# Mutations in a nanobody designed against MntR

The target is MntR, a manganese-responsive transcriptional regulator from Pseudomonadota. The site is a helical surface that mixes acidic side chains with hydrophobic patches, and the binder is a 124-residue nanobody.

Target sequence: MAEDYVELIADLIHQYGEARPVDIAERFGVRAPTVTKTLNRLAREGLITREKYRSVFLTEAGRTLAQECRRRHEIVLRFLIRLGLDPETAERDAEGIEHHVSEQTLALFESYANRP

Starting nanobody: QVQLVESGGGLVQAGGSLRLSCAASRRTDGIYYMAWFRQAPGKEREFVAKIYTSLDIATYGDSVKGRFTISRDNAEYLVYLQMDSLKPEDTAVYYCAANVFRRLPRSEGDYDYWGQGTQVTVSS

All structures and effects described here are computed, and none has been measured in the laboratory. Numbering is sequential along each chain rather than by an antibody scheme. Every mutation is in the nanobody, and each mutant is built on and compared with the working design, the best so far.

## CDR3 near target Asp11

In the Arg102His mutant, predicted recognition of the target is intact. The CDR3 arginine forms salt bridges with target Glu7 and Glu98 and a backbone hydrogen bond to Asp11. Histidine keeps that backbone bond, hydrogen-bonds to Glu7 and lies against Arg70 and His73. The starting sequence remains the working design.

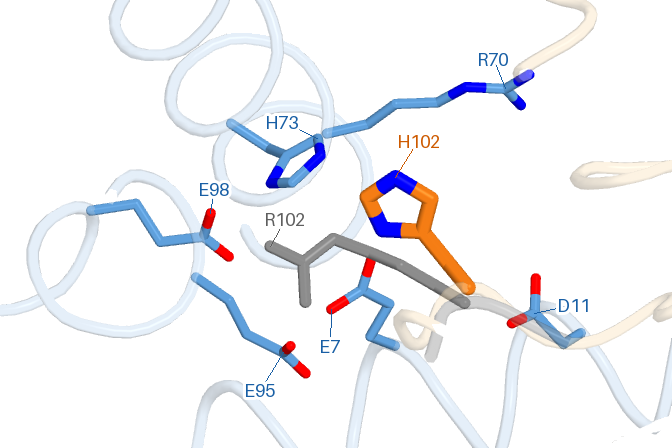
Arg102His near target Glu7, Asp11, Arg70 and His73, with the old side chain gray, the new one orange and target residues blue. In every panel, a dashed line is a polar contact in that particular model; the text follows the consensus of the predictions, so the two can differ.

Arg102Gln seems neutral for predicted binding. Glutamine touches target Glu7 and retains the backbone bond to Asp11, suggesting that the arginine's salt bridges are dispensable in this background.

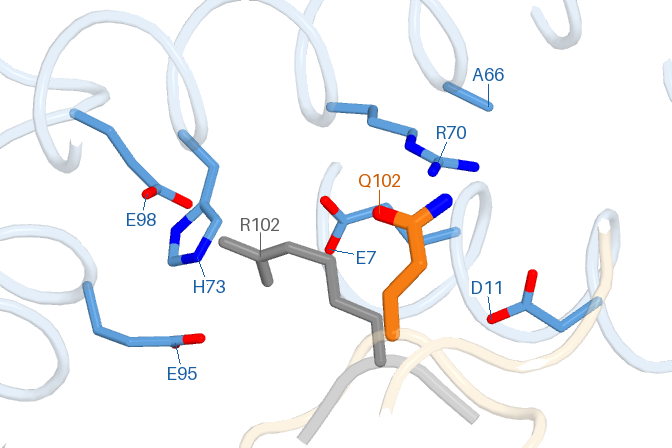
Arg102Gln near target Glu7, Asp11 and His73.

## CDR2 and the neighboring loops

The Gly30Ile/Ile57Tyr/Arg103Ser mutant is predicted to be a far weaker binder than the working design. No reliable pose emerges. Originally, the Gly30 backbone in CDR1 bonds to target Gln15, Ile57 in CDR2 rests on Leu77, Ile81 and Pro87, and Arg103 makes no steady contact. Added bulk at 30 or 57 could be responsible, but the mutations cannot be separated.

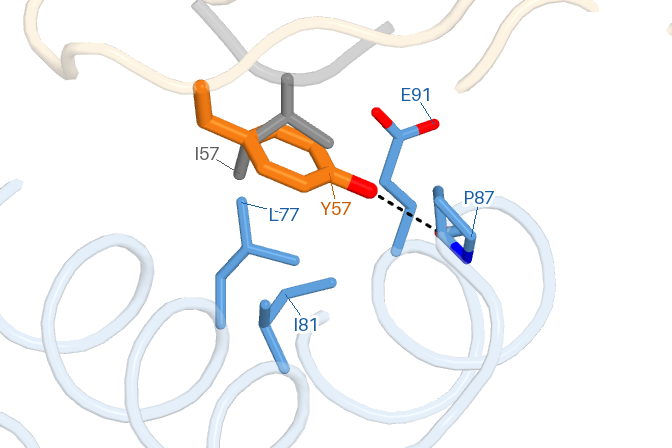
Ile57Tyr beside target Leu77, Ile81 and Pro87.

With Ile57Val in the sequence, affinity is expected to be lower. Valine still reaches target Ile81 and Pro87 but loses Leu77, while the binder's Tyr52 loses its hold on Glu74. In this background, removing one carbon appears to loosen CDR2.

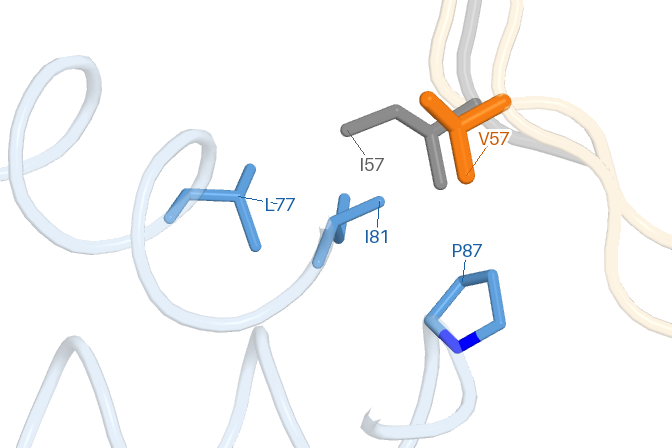
Ile57Val beside target Leu77, Ile81 and Pro87.

Against the target, Leu55Tyr performs far worse than the working design in the prediction. Leucine fits against target Glu74, Leu77 and Arg78, whereas the mutant has no dependable pose. A rigid aromatic ring may be too large here.

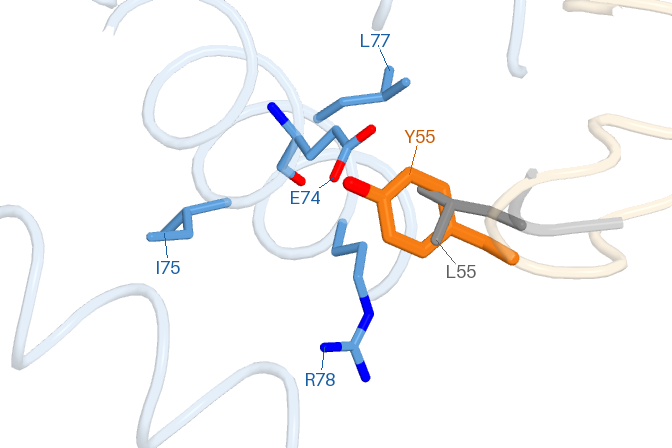
Leu55Tyr among target Glu74, Leu77 and Arg78.

Ser54Arg/Asp56Gly/Val100Ile keeps predicted affinity at baseline. Arg54 replaces serine's hydrogen bond to target Glu74 with a salt bridge, and position 56 has no steady contact either way. In CDR3, Ile100 extends valine's contact with target Gln15 to Tyr16. The binder's Tyr33 loses its bond to Glu91, so gains and losses may cancel.

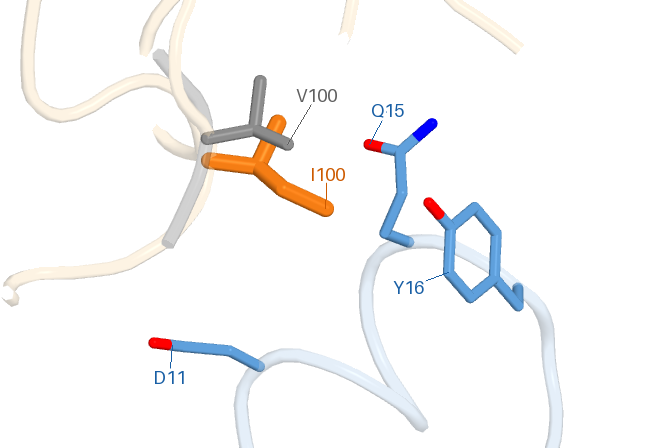
Val100Ile beside target Gln15 and Tyr16.

In the Thr59Ile mutant, predicted recognition is better. This CDR2 threonine only grazes target Pro87 and Glu88, while isoleucine settles against both and against Glu91. The likely benefit is nonpolar contact with the proline ring and the carbon stems of the glutamates. The mutant becomes the working design.

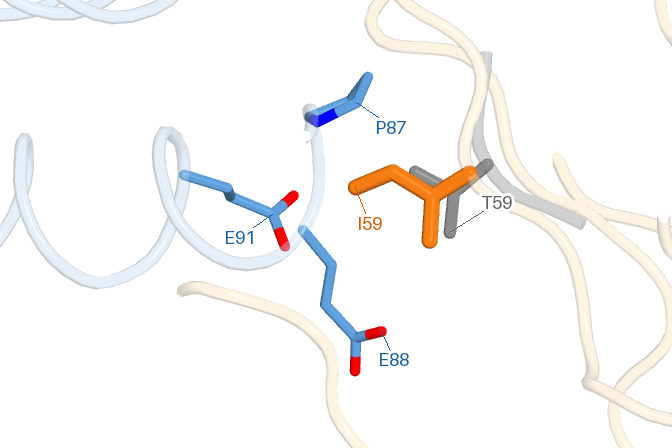
Thr59Ile against target Pro87, Glu88 and Glu91.

Tyr32Phe/Ser54Asn/Ile57Glu seems to hurt predicted binding severely. No convincing pose remains. The mutations remove the hydroxyls that bond to target Asp11 (Tyr32) and Glu74 (Ser54), and put a charge where Ile57 meets hydrophobic Leu77, Ile81 and Pro87. Any of these could contribute.

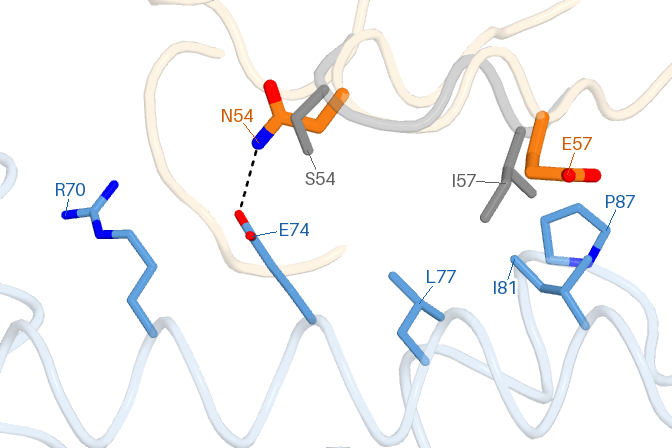
Ile57Glu and Ser54Asn near target Glu74, Leu77, Ile81 and Pro87.

## CDR3 and the surface around target Glu91

The Asn99Ser/Leu104Ile mutant is predicted to be a stronger binder than the working design. Position 99 has no steady target contact before or after. At 104, leucine lies against target Glu91 and Arg92, and isoleucine against Glu91 and Glu95. The binder's Arg102 also gains a salt bridge to Asp11, so CDR3 may be seated better overall. Both mutations are carried forward, with their separate effects unknown.

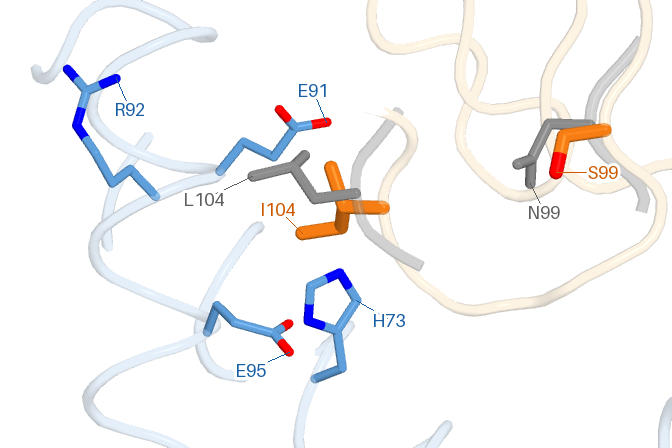
Leu104Ile and Asn99Ser, with target Glu91, Arg92 and Glu95.

Once Ile59Thr, Phe101His and Ile104Phe are introduced, affinity is expected to be much lower. The pose shifts, with Phe104 lying against target Pro87, Glu88 and Glu91 while Thr59 only brushes Pro87. Phe101 spans target Leu8, Asp11, Leu12, Tyr16 and Arg27, but the smaller, polar histidine scarcely reaches Asp11 and Arg27. Lost hydrophobic packing is a plausible cause, and the mutant also undoes the earlier gain at 59.

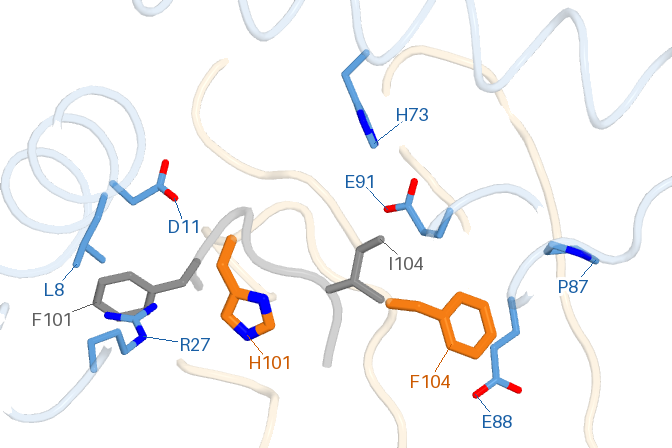
Phe101His and Ile104Phe near target Leu8, Asp11, Arg27, Pro87 and Glu91.

Tyr33Arg/Arg102Lys/Asp112Ser performs far worse than the working design in the model. It yields no trustworthy pose. Tyr33 had only slight contact with target His73 and Glu91, but Arg102 had a salt bridge to Asp11 and Asp112 one to Arg27. Serine cannot form the latter, though no single cause is isolated.

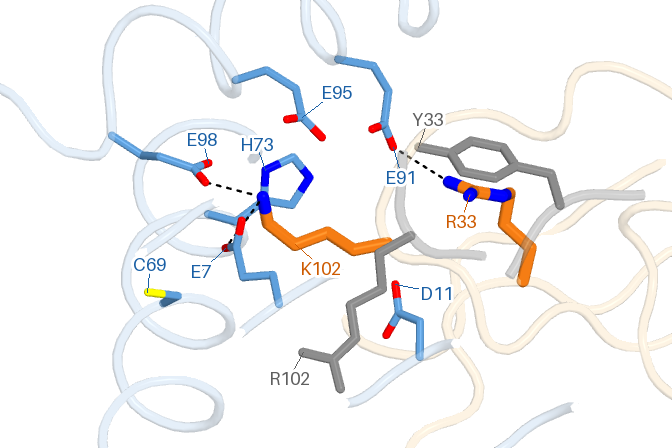
Arg102Lys and Tyr33Arg near target Glu7, Asp11, His73 and Glu91.

## The loops facing target Gln15, Arg70 and Leu77

With the working design as the baseline, Ile57Val/Val100Ile/Arg102His raises predicted affinity. Val57 keeps target Leu77 but gives up Ile81. Ile100 adds packing against Tyr16 and a backbone hydrogen bond to Gln15. His102 trades arginine's salt bridge to Asp11 for hydrogen bonds and packing with Asp11 and Arg70, which suits a ring that can both donate and accept hydrogen bonds.

All three mutations enter the working design. Earlier, Ile57Val was unfavorable, Arg102His was neutral and Val100Ile belonged to a neutral mutant, so the gain appears to depend on their combination or on the changed background.

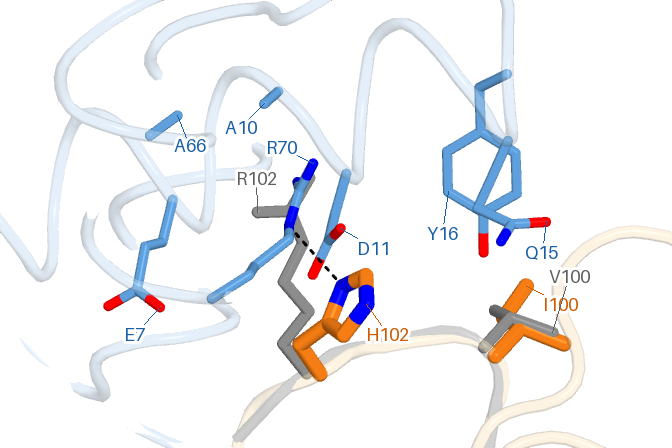
Arg102His and Val100Ile beside target Asp11, Gln15, Tyr16 and Arg70.

## The interface along target Glu74 to Glu95

In the Asp29Ser/Ile59Glu mutant, predicted recognition is far poorer. The binder cannot be placed with confidence. Asp29 in CDR1 has no steady contact by this stage, whereas Ile59 lies against target Pro87, Glu88 and Glu91. Repulsion between Glu59 and those glutamates is the likelier explanation.

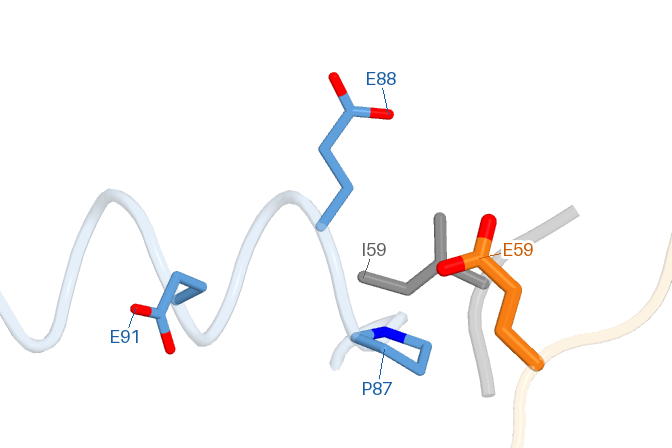
Ile59Glu facing target Pro87, Glu88 and Glu91.

Ile104Leu/Arg106Gly seems to hurt predicted binding greatly. No reliable pose is found. Ile104 had rested on target Glu91 and Glu95, and Arg106 had formed a salt bridge with Glu95. Earlier designs accommodated Leu104, so suspicion falls more on the glycine, which removes the charge and may loosen CDR3.

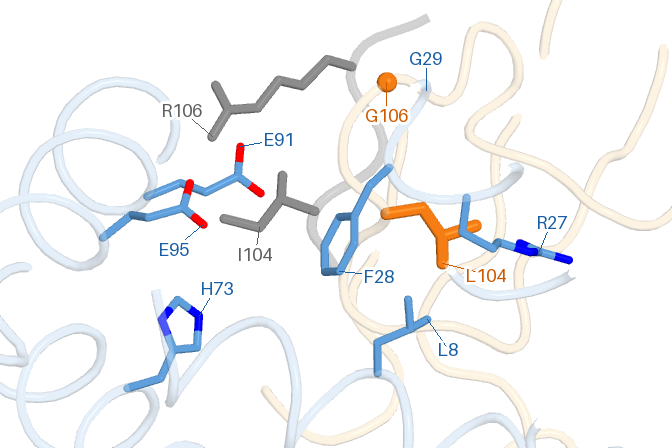
Ile104Leu and Arg106Gly, laid onto the earlier design's pose, near target Glu91 and Glu95.

The Tyr52Lys mutant is predicted to be a much weaker binder than the working design. Tyrosine lies against target His73, Glu74 and Leu77 and hydrogen-bonds to Glu74. Lysine keeps only Leu77 and pairs with Glu91, which loses its salt bridge to the binder's Lys50. The new ion pair thus seems to replace an existing one at the cost of the ring's contacts.

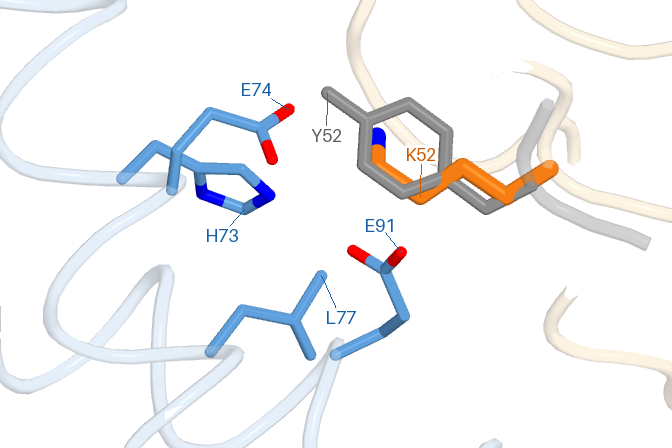
Tyr52Lys among target His73, Glu74, Leu77 and Glu91.

## CDR3 along target Glu7 to Phe28

With His102Lys in place, affinity is expected to be much lower. Lysine keeps the backbone bond to target Asp11 and forms salt bridges with Glu7 and Glu98, but abandons histidine's side-chain contacts with Asp11 and Arg70. Those contacts appear to matter in this background, although the residue at 102 made little difference in the starting design.

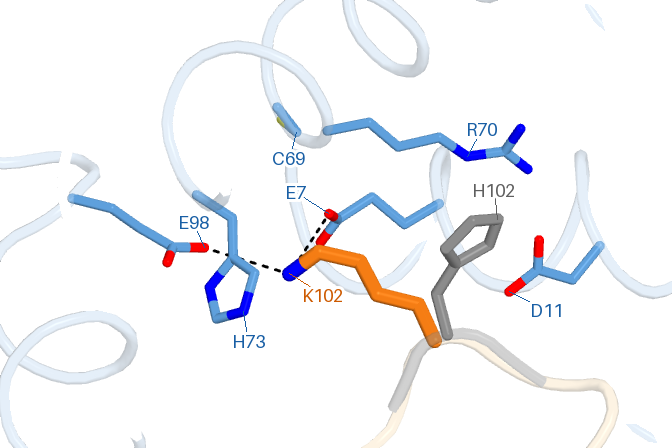
His102Lys near target Glu7, Asp11, Arg70 and Glu98.

His102Asn/Arg103Trp/Asp112Gln performs far worse than the working design in the prediction. Asn102 bonds to target Glu7 and keeps the backbone bond to Asp11, but lacks the ring's contacts with Asp11 and Arg70. Trp103 touches Phe28, as arginine did, and Gln112 gives up the salt bridge to Arg27. The losses at 102 and 112 may both contribute.

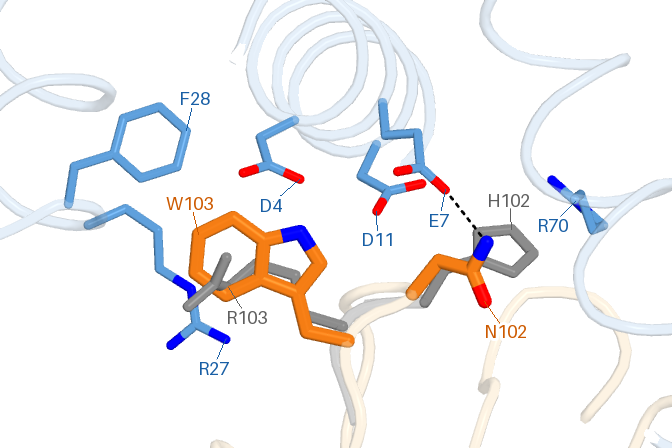
His102Asn and Arg103Trp near target Glu7, Asp11, Phe28 and Arg70.

Ile100Leu leaves predicted affinity at baseline. Leucine preserves the packing and backbone bond with target Gln15 but loses Tyr16, suggesting that this extra contact is not essential. The working design keeps isoleucine.

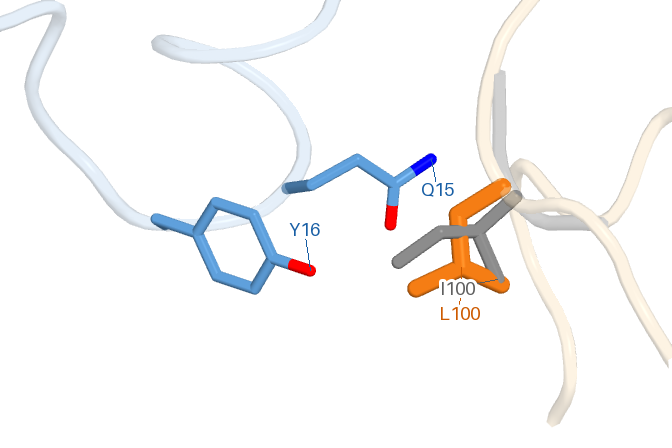
Ile100Leu beside target Gln15 and Tyr16.

## CDR2 at target Glu74 and CDR3 at target Arg27

In the Tyr52Arg/Leu55Trp/Asp112Glu mutant, predicted recognition is far poorer. No credible pose results. The mutations disturb Tyr52 and Leu55, which both meet target Glu74 and Leu77, and lengthen the acid that pairs with Arg27. The result resembles those for lysine at 52 and tyrosine at 55, without isolating either position.

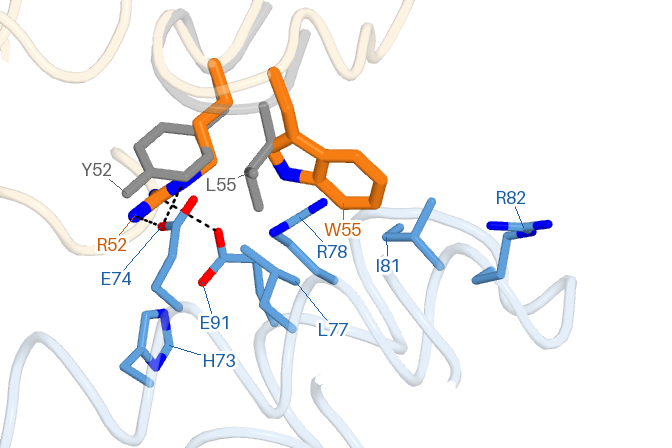
Leu55Trp and Tyr52Arg near target His73, Glu74, Leu77 and Arg78.

## The complete interface

The best design carries Ile57Val, Thr59Ile, Asn99Ser, Val100Ile, Arg102His and Leu104Ile. Its interface is modelled with confidence, and it is predicted to bind far better than the starting nanobody.

Final nanobody: QVQLVESGGGLVQAGGSLRLSCAASRRTDGIYYMAWFRQAPGKEREFVAKIYTSLDVAIYGDSVKGRFTISRDNAEYLVYLQMDSLKPEDTAVYYCAASIFHRIPRSEGDYDYWGQGTQVTVSS

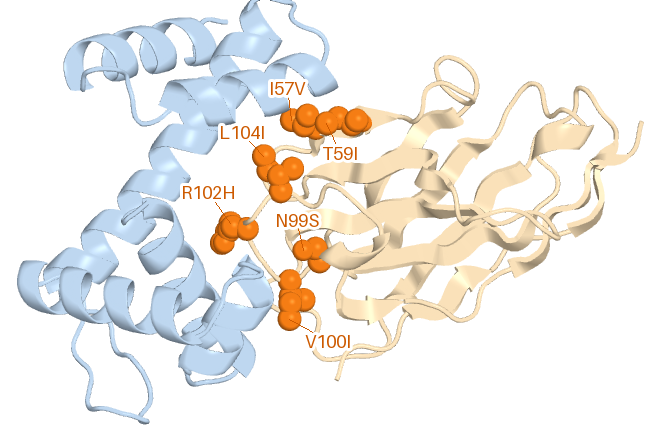
The final complex, with the target pale blue, the binder pale orange and side chains that differ from the start as orange spheres.

The predictions favor close packing supported by well-placed polar groups. In CDR2, the clearest preferences are tyrosine at 52 and leucine at 55, both against target Glu74 and Leu77, and isoleucine at 59 over Pro87, Glu88 and Glu91. Position 57 suits a branched aliphatic residue whose best size depends on context.

In CDR3, the favored arrangement has an aliphatic residue at 100 beside target Gln15, phenylalanine at 101 on the Leu8, Leu12 and Tyr16 patch, histidine at 102 bridging Asp11 and Arg70, and isoleucine at 104 against Glu91 and Glu95. The binder's Lys50, Arg106 and Asp112 pair with target Glu91, Glu95 and Arg27, respectively. Support for 101, 104 and these ion pairs is indirect, since none is mutated alone.

The predictions disfavor large aromatics at 55 and lysine in place of Tyr52 or His102. Less directly, they argue against acids at 57 or 59 and against removing the charges at 106 or 112. Although the site is acidic, a new salt bridge does not appear to compensate for the loss of a well-fitted ring.